The target is the bacterial ferredoxin Fer.

Target sequence: MKILFHRSKCIGCNYCVEQAPQRWQMSRRDGKCVLVGGRLKGTMHQADVGEEERESVERAASVCPVKIIRIAR

Starting antibody Fv, numbered sequentially along each chain: VH: EVQLVESGGSVVQPGRALRLSCAASGITISDYNMYWVRQAPGKGLEWLGYIRWGDGDTYYADSVKGRFTISRDNSKNTLYLQMNSLRIEDTAVYYCAKDKTEGGPGKFAMDVWGQGTTVTVSS VL: QSVLTQPRSVSGSPGQSVTISCTGTSSDLRSGYKVSWYQQHPGKAPKFMIYDNSKRPSGVPDRFSGSKSGNTASLIISGLQAEDEADYYCSSLADGGTVVFGGGTQLTVL

The two are predicted to dock like this:
Amino acid sequence: MKILFHRSKCIGCNYCVEQAPQRWQMSRRDGKCVLVGGRLKGTMHQADVGEEERESVERAASVCPVKIIRIAR
Amino acid sequence: EVQLVESGGSVVQPGRALRLSCAASGITISDYNMYWVRQAPGKGLEWLGYIRWGDGDTYYADSVKGRFTISRDNSKNTLYLQMNSLRIEDTAVYYCAKDKTEGGPGKFAMDVWGQGTTVTVSS
Amino acid sequence: QSVLTQPRSVSGSPGQSVTISCTGTSSDLRSGYKVSWYQQHPGKAPKFMIYDNSKRPSGVPDRFSGSKSGNTASLIISGLQAEDEADYYCSSLADGGTVVFGGGTQLTVL
């Protein structure tokens, strides 16, 4: 599956890290989440990850108050 | 001891502008998310918006977006609320508050509050 | 809509326990969202009582406790004392990255 992450809109609440700590970590530089294994393409960070992570990534997308985590096929 | 002191509240006519200040001591305000909250007479608490630690991005409640602006002056360790196009329903006690977390993931939890400053909008 | 619903009022006798509820809509108080609680006496600023659903700040008596299950958070006050008579507000992040307060609950100690 492909994860899309609009990092510049992150508010730094840490909720995504709490749900999927293997895939998101908080940056100490700017207090926004980093998508582990992500590559910036345009304004979106993207990562291709295995389907075994689907449940935790779906939880992270669900708790994000600004809805900046999206799963694409 | 952390202390927040609001000032600048007054009686003003509708359509006028007013700037509130929140002077902080015991902390560096740029290290915290800083909040404005108001309470109309006999009513509950209403969150108005905040300024993010570090980068200073601002976020607003829909009720005040476009009319109110949050800013800070780090050299004076002071938070501001600029209120434009004031309405009678903006009559309230205005509080500033700080986030519990210094320089990190915000808790969106307000651990220290000021005493409030009163704004009355009447014709 | 971002609304936290609290009962308008609750009451209890000295020494008893009361529970104040805070219920979110489908977009509020979801699993993973955190709730804070504030106490406000008349004419005073709100006081920080509970954060992260159940954690007490330093100086808050242990008779104050919090919990969250599903979309409902609870503030539990045991061993009620006269000074607990106040208004109580819950608060949480809401969709869109804003913060929302509940409507408030007036606690009367009879």

All structures and outcomes here are computed predictions, and none has been tested in the lab.

## Trial 1: VH p.Gly104Tyr

VH Gly104, in CDR-H3, has no consistent contact with the target. What happens when it becomes tyrosine?

Prediction: The mutation is expected to stabilize the complex and is carried forward in the running best. The new ring rests against target Met26, Arg28 and Gly31, while VH Pro105 gives up its contact with Met26. Tyrosine probably covers surface that glycine cannot reach.

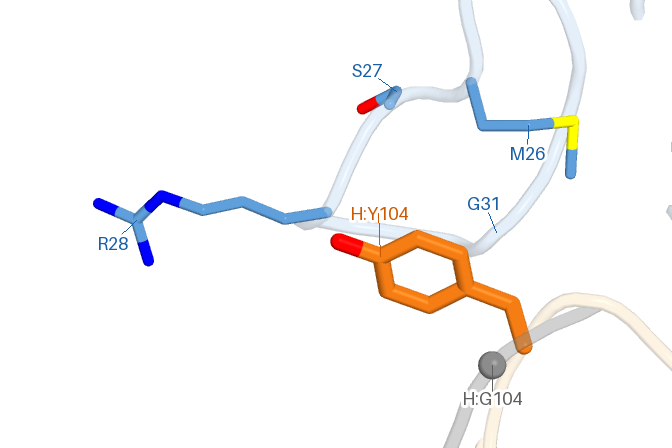
VH p.Gly104Tyr, with the old residue in gray, the new one in orange, and target Met26, Ser27, Arg28 and Gly31 in blue. These views use one predicted model apiece and draw its polar contacts as dashes; the text counts only contacts that most of the models share.

## Trial 2: VL p.Leu93Tyr

In CDR-L3, VL Leu93 sits against target Ile11 and Tyr15. How does tyrosine fare in its place?

Prediction: The modelled complex is strongly destabilized, so leucine stays. The antibody cannot be placed on the target with confidence, leaving the new contacts unknown. A longer, rigid side chain with a polar tip may fit this hydrophobic patch poorly.

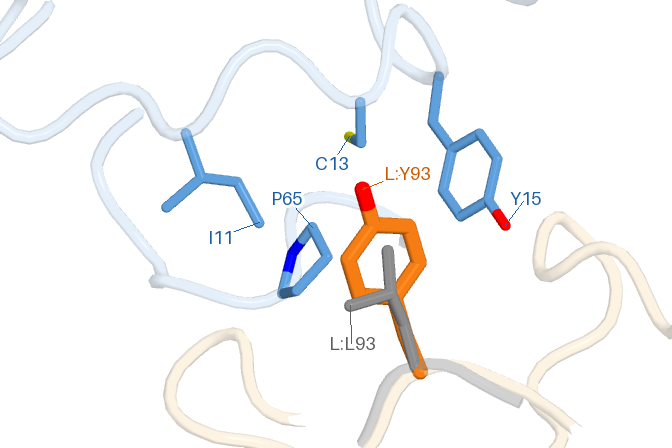
VL p.Leu93Tyr beside target Ile11, Cys13, Tyr15 and Pro65.

## Trial 3: VH p.Pro105His

VH Pro105, in CDR-H3, leans on target Asn14. What does histidine do here?

Prediction: A large destabilization is computed, and the running best is unchanged. Histidine finds no lasting contact. The backbone hydrogen bond between VH Gly106 and target Gly12 disappears, as does the packing of VH Arg52 against target Lys32 and of VH Tyr104 against target Gly31. Proline restricts the backbone, so it may hold the loop in a shape its neighbors depend on.

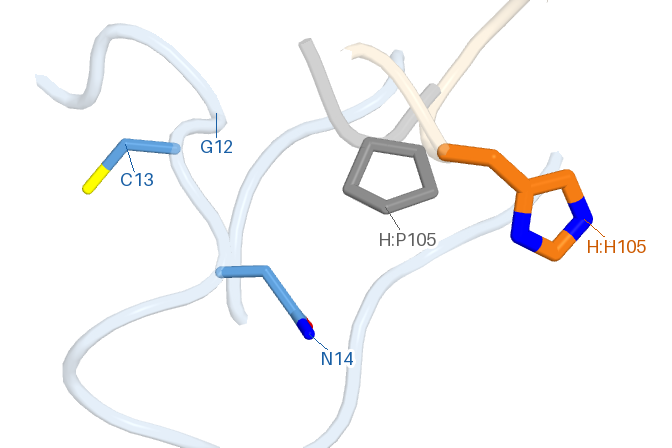
VH p.Pro105His with target Gly12, Cys13 and Asn14.

## Trial 4: VH p.Arg52Ser

From CDR-H2, VH Arg52 hydrogen-bonds to the backbone of target Asp30 and Gly31 and lies against Lys32. What follows from a switch to serine?

Prediction: Serine is predicted to destabilize the complex and is not kept. It has no steady contact with the target. Although it can form hydrogen bonds, it is probably too short to reach the loop that arginine holds.

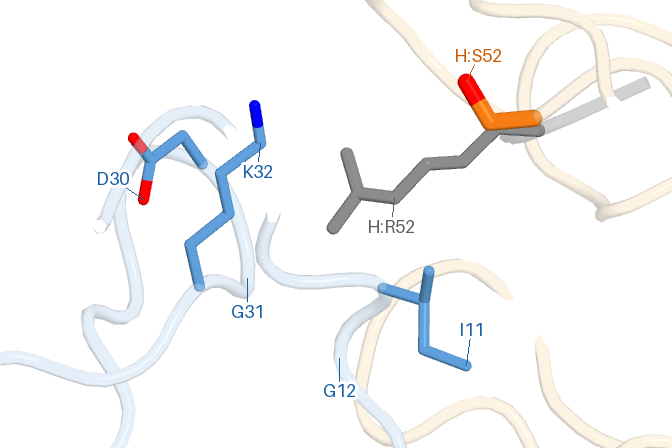
VH p.Arg52Ser near target Asp30, Gly31 and Lys32.

## Trial 5: VH p.Pro105Val

What if VH Pro105, which touches target Asn14, becomes valine?

Prediction: The complex is expected to be less stable than the running best, so proline remains. Valine touches target Asn14 and Met26, while VH Tyr104 gains a hydrogen bond to target Arg28 and loses contact with Gly31. These contacts do not explain the decline, which may come from losing proline's backbone constraint.

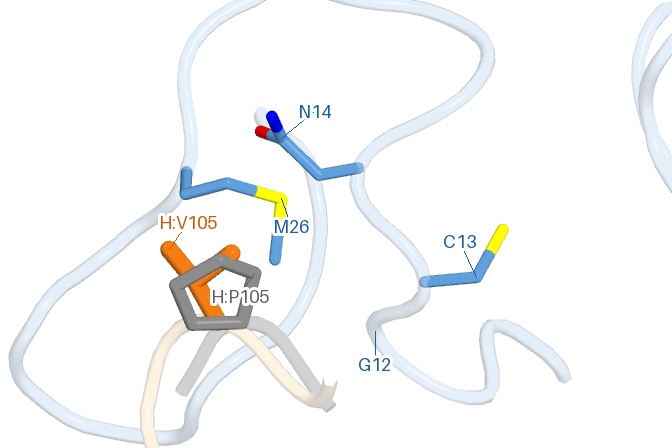
VH p.Pro105Val alongside target Gly12, Cys13, Asn14 and Met26.

## Trial 6: VH p.Pro105Thr

Threonine resembles valine in shape but carries a hydroxyl. How does it compare with VH Pro105 next to target Asn14?

Prediction: This mutation destabilizes the modelled complex and is dropped. Threonine makes no persistent contact, and VH Gly106 loses its backbone bond to target Gly12. VH Tyr104 again trades packing against target Gly31 for a hydrogen bond to Arg28. Since aromatic, aliphatic and small polar replacements all fall short, proline's effect on loop shape is the likeliest common factor.

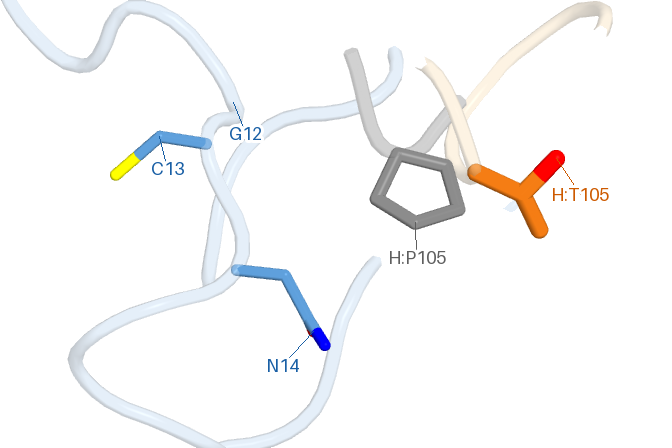
VH p.Pro105Thr next to target Gly12, Cys13 and Asn14.

## Trial 7: VL p.Tyr33Arg

In the running best, VL Tyr33 of CDR-L1 contacts target Tyr15 and Val63. What is the effect of arginine here?

Prediction: Arginine is predicted to stabilize the complex and joins VH Tyr104 in the running best. It preserves the contacts with target Tyr15 and Val63, reaches Pro65, and hydrogen-bonds to the backbone of Val63. Its long hydrocarbon stem can plausibly stand in for the ring, while its guanidinium tip is well suited to a backbone carbonyl.

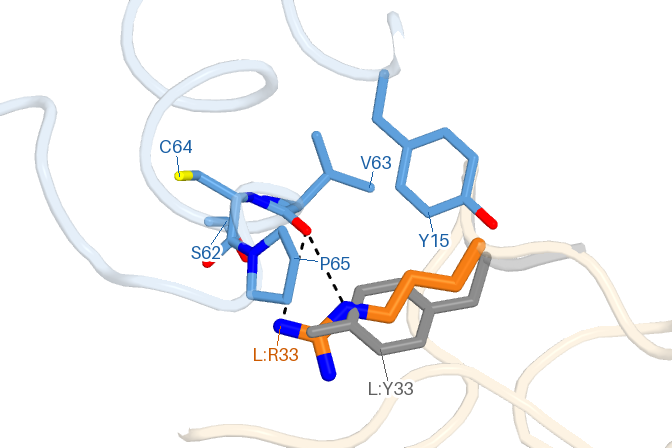
VL p.Tyr33Arg with target Tyr15, Val63 and Pro65.

## Trial 8: VH p.Arg52Asp

VH Arg52 still bonds to the backbone of target Asp30 and Gly31 and touches Lys32. What does reversing its charge with aspartate do?

Prediction: The computed effect is destabilizing, and arginine is retained. Aspartate has no consistent partner, and VL Arg30 loses its hydrogen bond to the backbone of target Ser62. As with serine, lack of reach is the simplest explanation. A carboxylate also cannot donate hydrogen bonds to carbonyls.

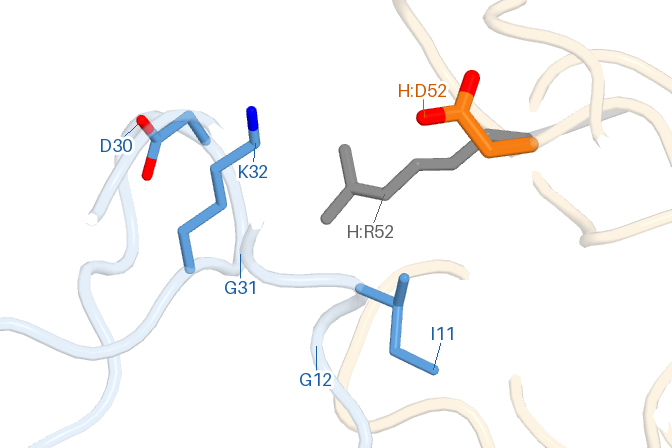
VH p.Arg52Asp near target Asp30, Gly31 and Lys32.

## Trial 9: VL p.Thr98Arg

VL Thr98, in CDR-L3, makes no sustained contact with the target. Does changing it to arginine matter?

Prediction: The complex is predicted to be stabilized, and VL Arg98 enters the running best. The arginine makes no sustained contact either, and a salt bridge between VL Asp95 and target Lys67 is lost. The contacts do not account for the gain, which may be indirect.

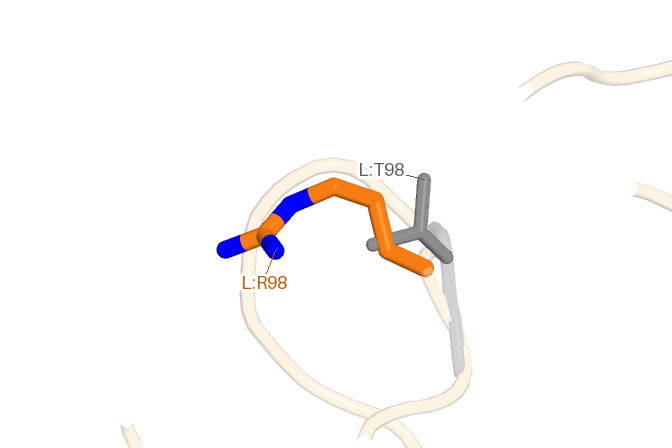
VL p.Thr98Arg, with no target residue close enough to be drawn.

## Trial 10: VH p.Ala109Gly

VH Ala109 belongs to CDR-H3 but has no regular partner on the target. What happens when glycine replaces it, removing a methyl group?

Prediction: Glycine is expected to destabilize the complex greatly, so alanine stays. The position still makes no steady contact. VL Leu93 loses touch with target Cys13, although the VL Lys34 backbone gains a hydrogen bond to target Tyr15 and VL Asp95 regains its salt bridge with target Lys67. These mixed shifts leave the result unexplained; alanine may support the loop from within.

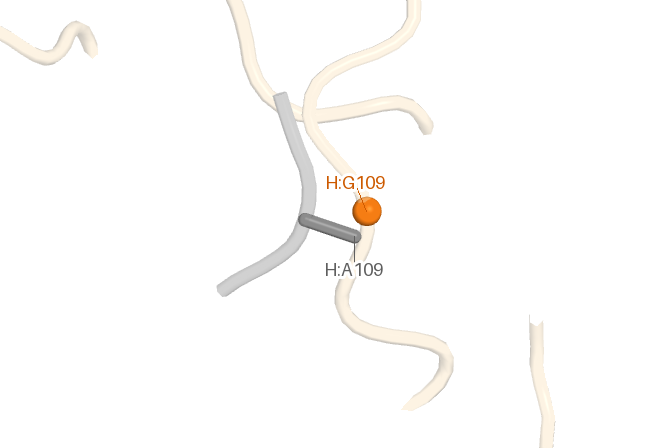
VH p.Ala109Gly, with no target residue within drawing distance.

## Trial 11: VL p.Gly32Gln

In CDR-L1, VL Gly32 only grazes target Tyr15, Glu18, Gln19 and Val63. How does the complex respond to glutamine?

Prediction: It is destabilized in the model, and the mutation is set aside. Glutamine settles against target Gln19, and both the VL Lys34 backbone bond to target Tyr15 and the VL Asp95 salt bridge appear. However, VL Arg30 loses its bond to target Ser62 and its proximity to Lys67, and VL Leu93 parts from target Cys13. Making room for a side chain may shift the surrounding loops.

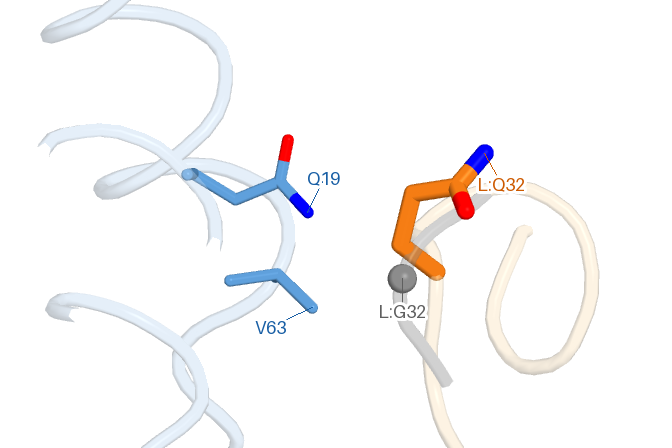
VL p.Gly32Gln beside target Gln19 and Val63.

## Trial 12: VH p.Phe108His

The ring of VH Phe108, in CDR-H3, lies against target Ile11 and Cys13. What changes with histidine's ring instead?

Prediction: The swap is computed to destabilize the complex severely, so phenylalanine remains. Histidine only brushes target Ile11 and does not engage Cys13, while VL Arg30 moves away from target Lys67. The smaller, more polar ring probably covers this nonpolar surface much less well.

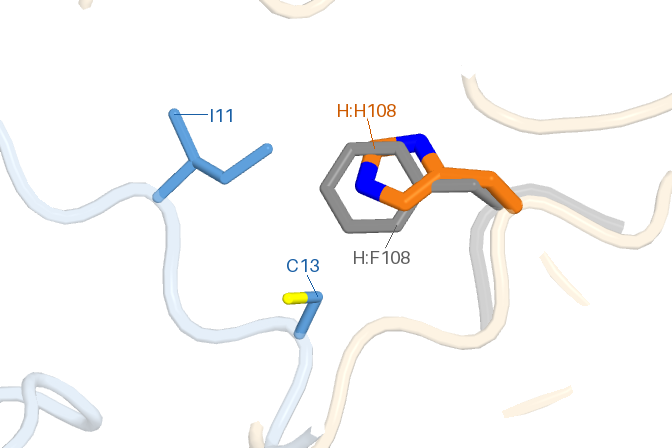
VH p.Phe108His with target Ile11 and Cys13.

## Trial 13: VH p.Gly106Tyr

VH Gly106, in CDR-H3, forms a backbone-to-backbone hydrogen bond with target Gly12. What comes of putting tyrosine here?

Prediction: Tyrosine destabilizes the predicted complex and is not carried forward. It keeps that bond and adds packing against target Ile11 and Gly12, but VL Gly97 loses its backbone bond to target Pro65. The bulky ring may nudge the antibody enough to loosen contact on the VL side.

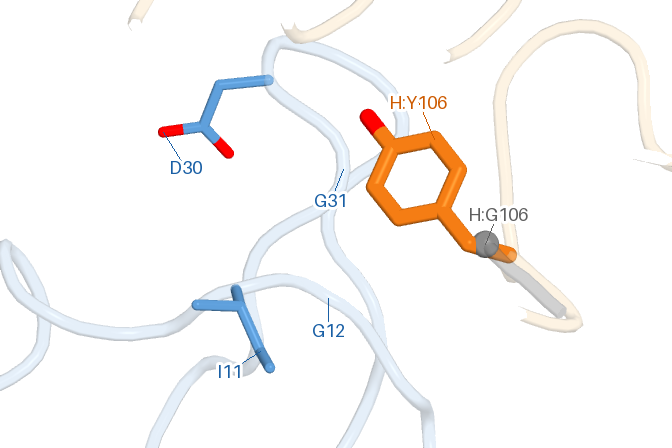
VH p.Gly106Tyr among target Ile11, Gly12, Asp30 and Gly31.

## Trial 14: VL p.Arg33Glu

VL Arg33 touches target Tyr15 and Val63, bonds to the Val63 backbone, and sits near the similarly charged Lys67. How does negatively charged glutamate compare?

Prediction: A major destabilization is expected, and the running best keeps arginine. Glutamate merely skims target Tyr15 and Val63, with no backbone bond and no salt bridge to Lys67. VL Leu93 also loses contact with target Cys13. Arginine's packing and hydrogen bonding seem to outweigh any repulsion from the nearby lysine.

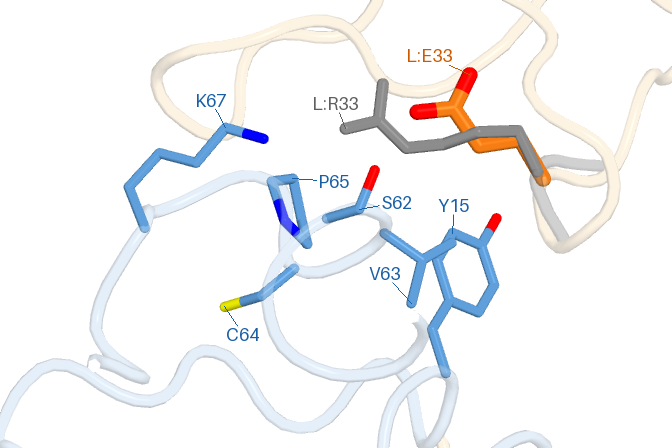
VL p.Arg33Glu near target Tyr15, Val63 and Lys67.

## Trial 15: VL p.Lys34Val

VL Lys34, in CDR-L1, rests on target Tyr15 and forms a salt bridge with Glu18. What does valine do in this spot?

Prediction: Valine is predicted to destabilize the complex, so lysine stays. Contact with target Tyr15 survives, but the salt bridge is gone, and VL Arg30 is no longer near target Lys67. The missing charge pair is the likely cost.

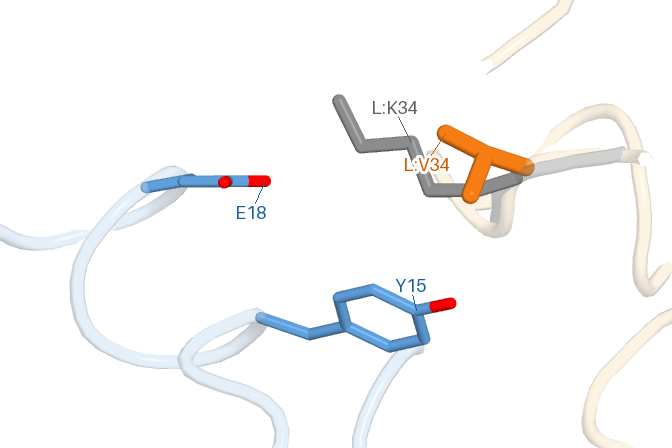
VL p.Lys34Val with target Tyr15 and Glu18.

## Trial 16: VL p.Gly32Ile

VL Gly32 makes only glancing contact with target Tyr15, Glu18, Gln19 and Val63. What if it becomes hydrophobic isoleucine?

Prediction: The modelled complex is sharply destabilized, and glycine is retained. Isoleucine presses against target Glu18, Gln19 and Val63, and the VL Lys34 backbone bonds to target Tyr15. Meanwhile VL Arg30 loses its bond to target Ser62, VL Arg33 its packing against target Val63, and VL Leu93 its contact with target Cys13. As with glutamine, crowding is plausible, perhaps worsened by branching close to the backbone.

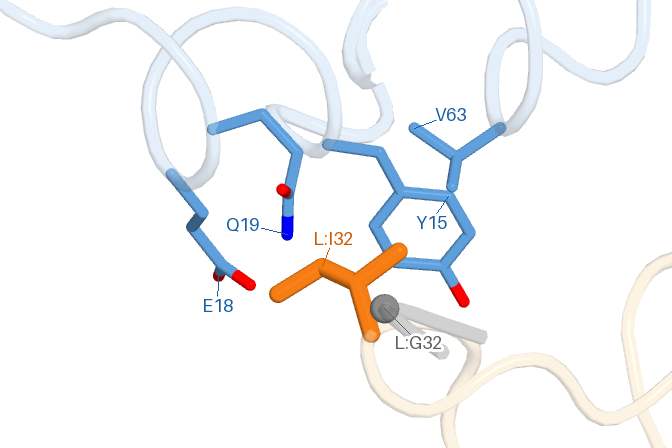
VL p.Gly32Ile among target Tyr15, Glu18, Gln19 and Val63.

## Trial 17: VL p.Lys34Gly

The side chain of VL Lys34 lies along target Tyr15 and pairs with Glu18. What happens with glycine in its place?

Prediction: This mutation is computed to be strongly destabilizing and is discarded. Glycine's backbone hydrogen-bonds to target Tyr15, but the packing and salt bridge both vanish, and VL Leu93 separates from target Cys13. Valine, which keeps the packing, costs less, suggesting that lysine's stem and charge each contribute.

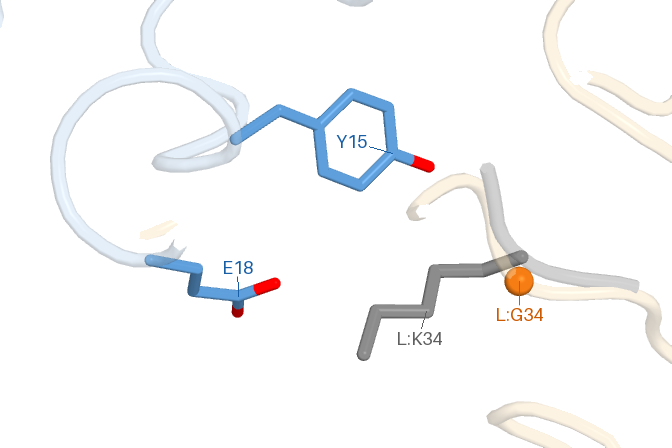
VL p.Lys34Gly beside target Tyr15 and Glu18.

## Trial 18: VH p.Gly106Thr

VH Gly106 meets target Gly12 through a hydrogen bond between their backbones. How does threonine fare here?

Prediction: The computed stability is essentially unchanged, and the running best keeps glycine. Threonine preserves the bond without adding packing, while VL Arg30 and Arg33 are no longer close to target Lys67. Because this interaction uses the backbone, the position seems to tolerate a modest side chain better than tyrosine's bulk.

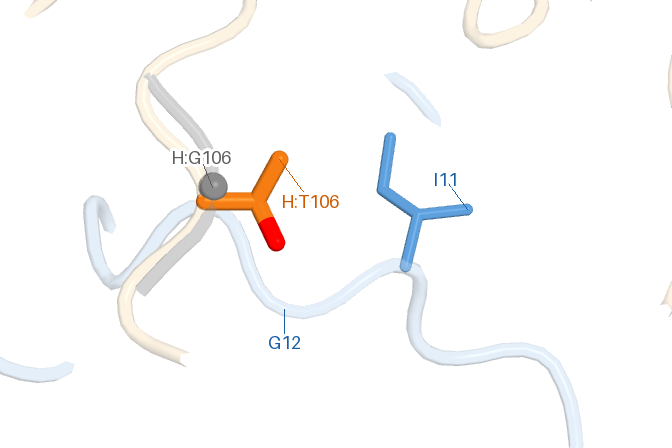
VH p.Gly106Thr next to target Ile11 and Gly12.

## The overall best

The best design combines VH p.Gly104Tyr with VL p.Tyr33Arg/p.Thr98Arg. Its complex is predicted to be far more stable than the starting one, and its interface is modelled with confidence.

Final sequence: VH: EVQLVESGGSVVQPGRALRLSCAASGITISDYNMYWVRQAPGKGLEWLGYIRWGDGDTYYADSVKGRFTISRDNSKNTLYLQMNSLRIEDTAVYYCAKDKTEGYPGKFAMDVWGQGTTVTVSS VL: QSVLTQPRSVSGSPGQSVTISCTGTSSDLRSGRKVSWYQQHPGKAPKFMIYDNSKRPSGVPDRFSGSKSGNTASLIISGLQAEDEADYYCSSLADGGRVVFGGGTQLTVL

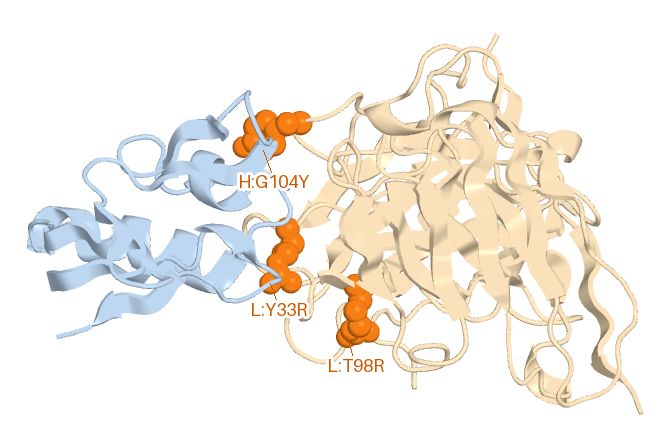
The whole final complex, with the target in pale blue, the antibody in pale orange and the mutated side chains as orange spheres.

## What this target wants from a binder

The predictions favor hydrophobic side chains over target Ile11, Cys13 and Tyr15, supplied by VH Phe108 and VL Leu93. Around this patch, they favor long, positively charged residues that both pack and make polar contacts: VH Arg52 at the backbone of target Asp30 and Gly31, VL Arg33 at the backbone of target Val63, and VL Lys34 at target Tyr15 and Glu18. Tyrosine at VH 104 extends the interface over target Met26 and Gly31. Arginine at VL 98 is also favored, for reasons the contacts do not reveal.

Loop shape appears to matter too. The modelled backbones of CDR-H3 and CDR-L3 bond to target Gly12 and Pro65, respectively, and the predictions favor keeping VH Pro105, VH Ala109 and VL Gly32, with glycine or threonine at VH 106.

They disfavor polar rings in place of VH Phe108 or VL Leu93, shorter or acidic replacements for the basic anchors, and bulk at VL 32 or VH 106, where new local contacts come with losses elsewhere in the interface.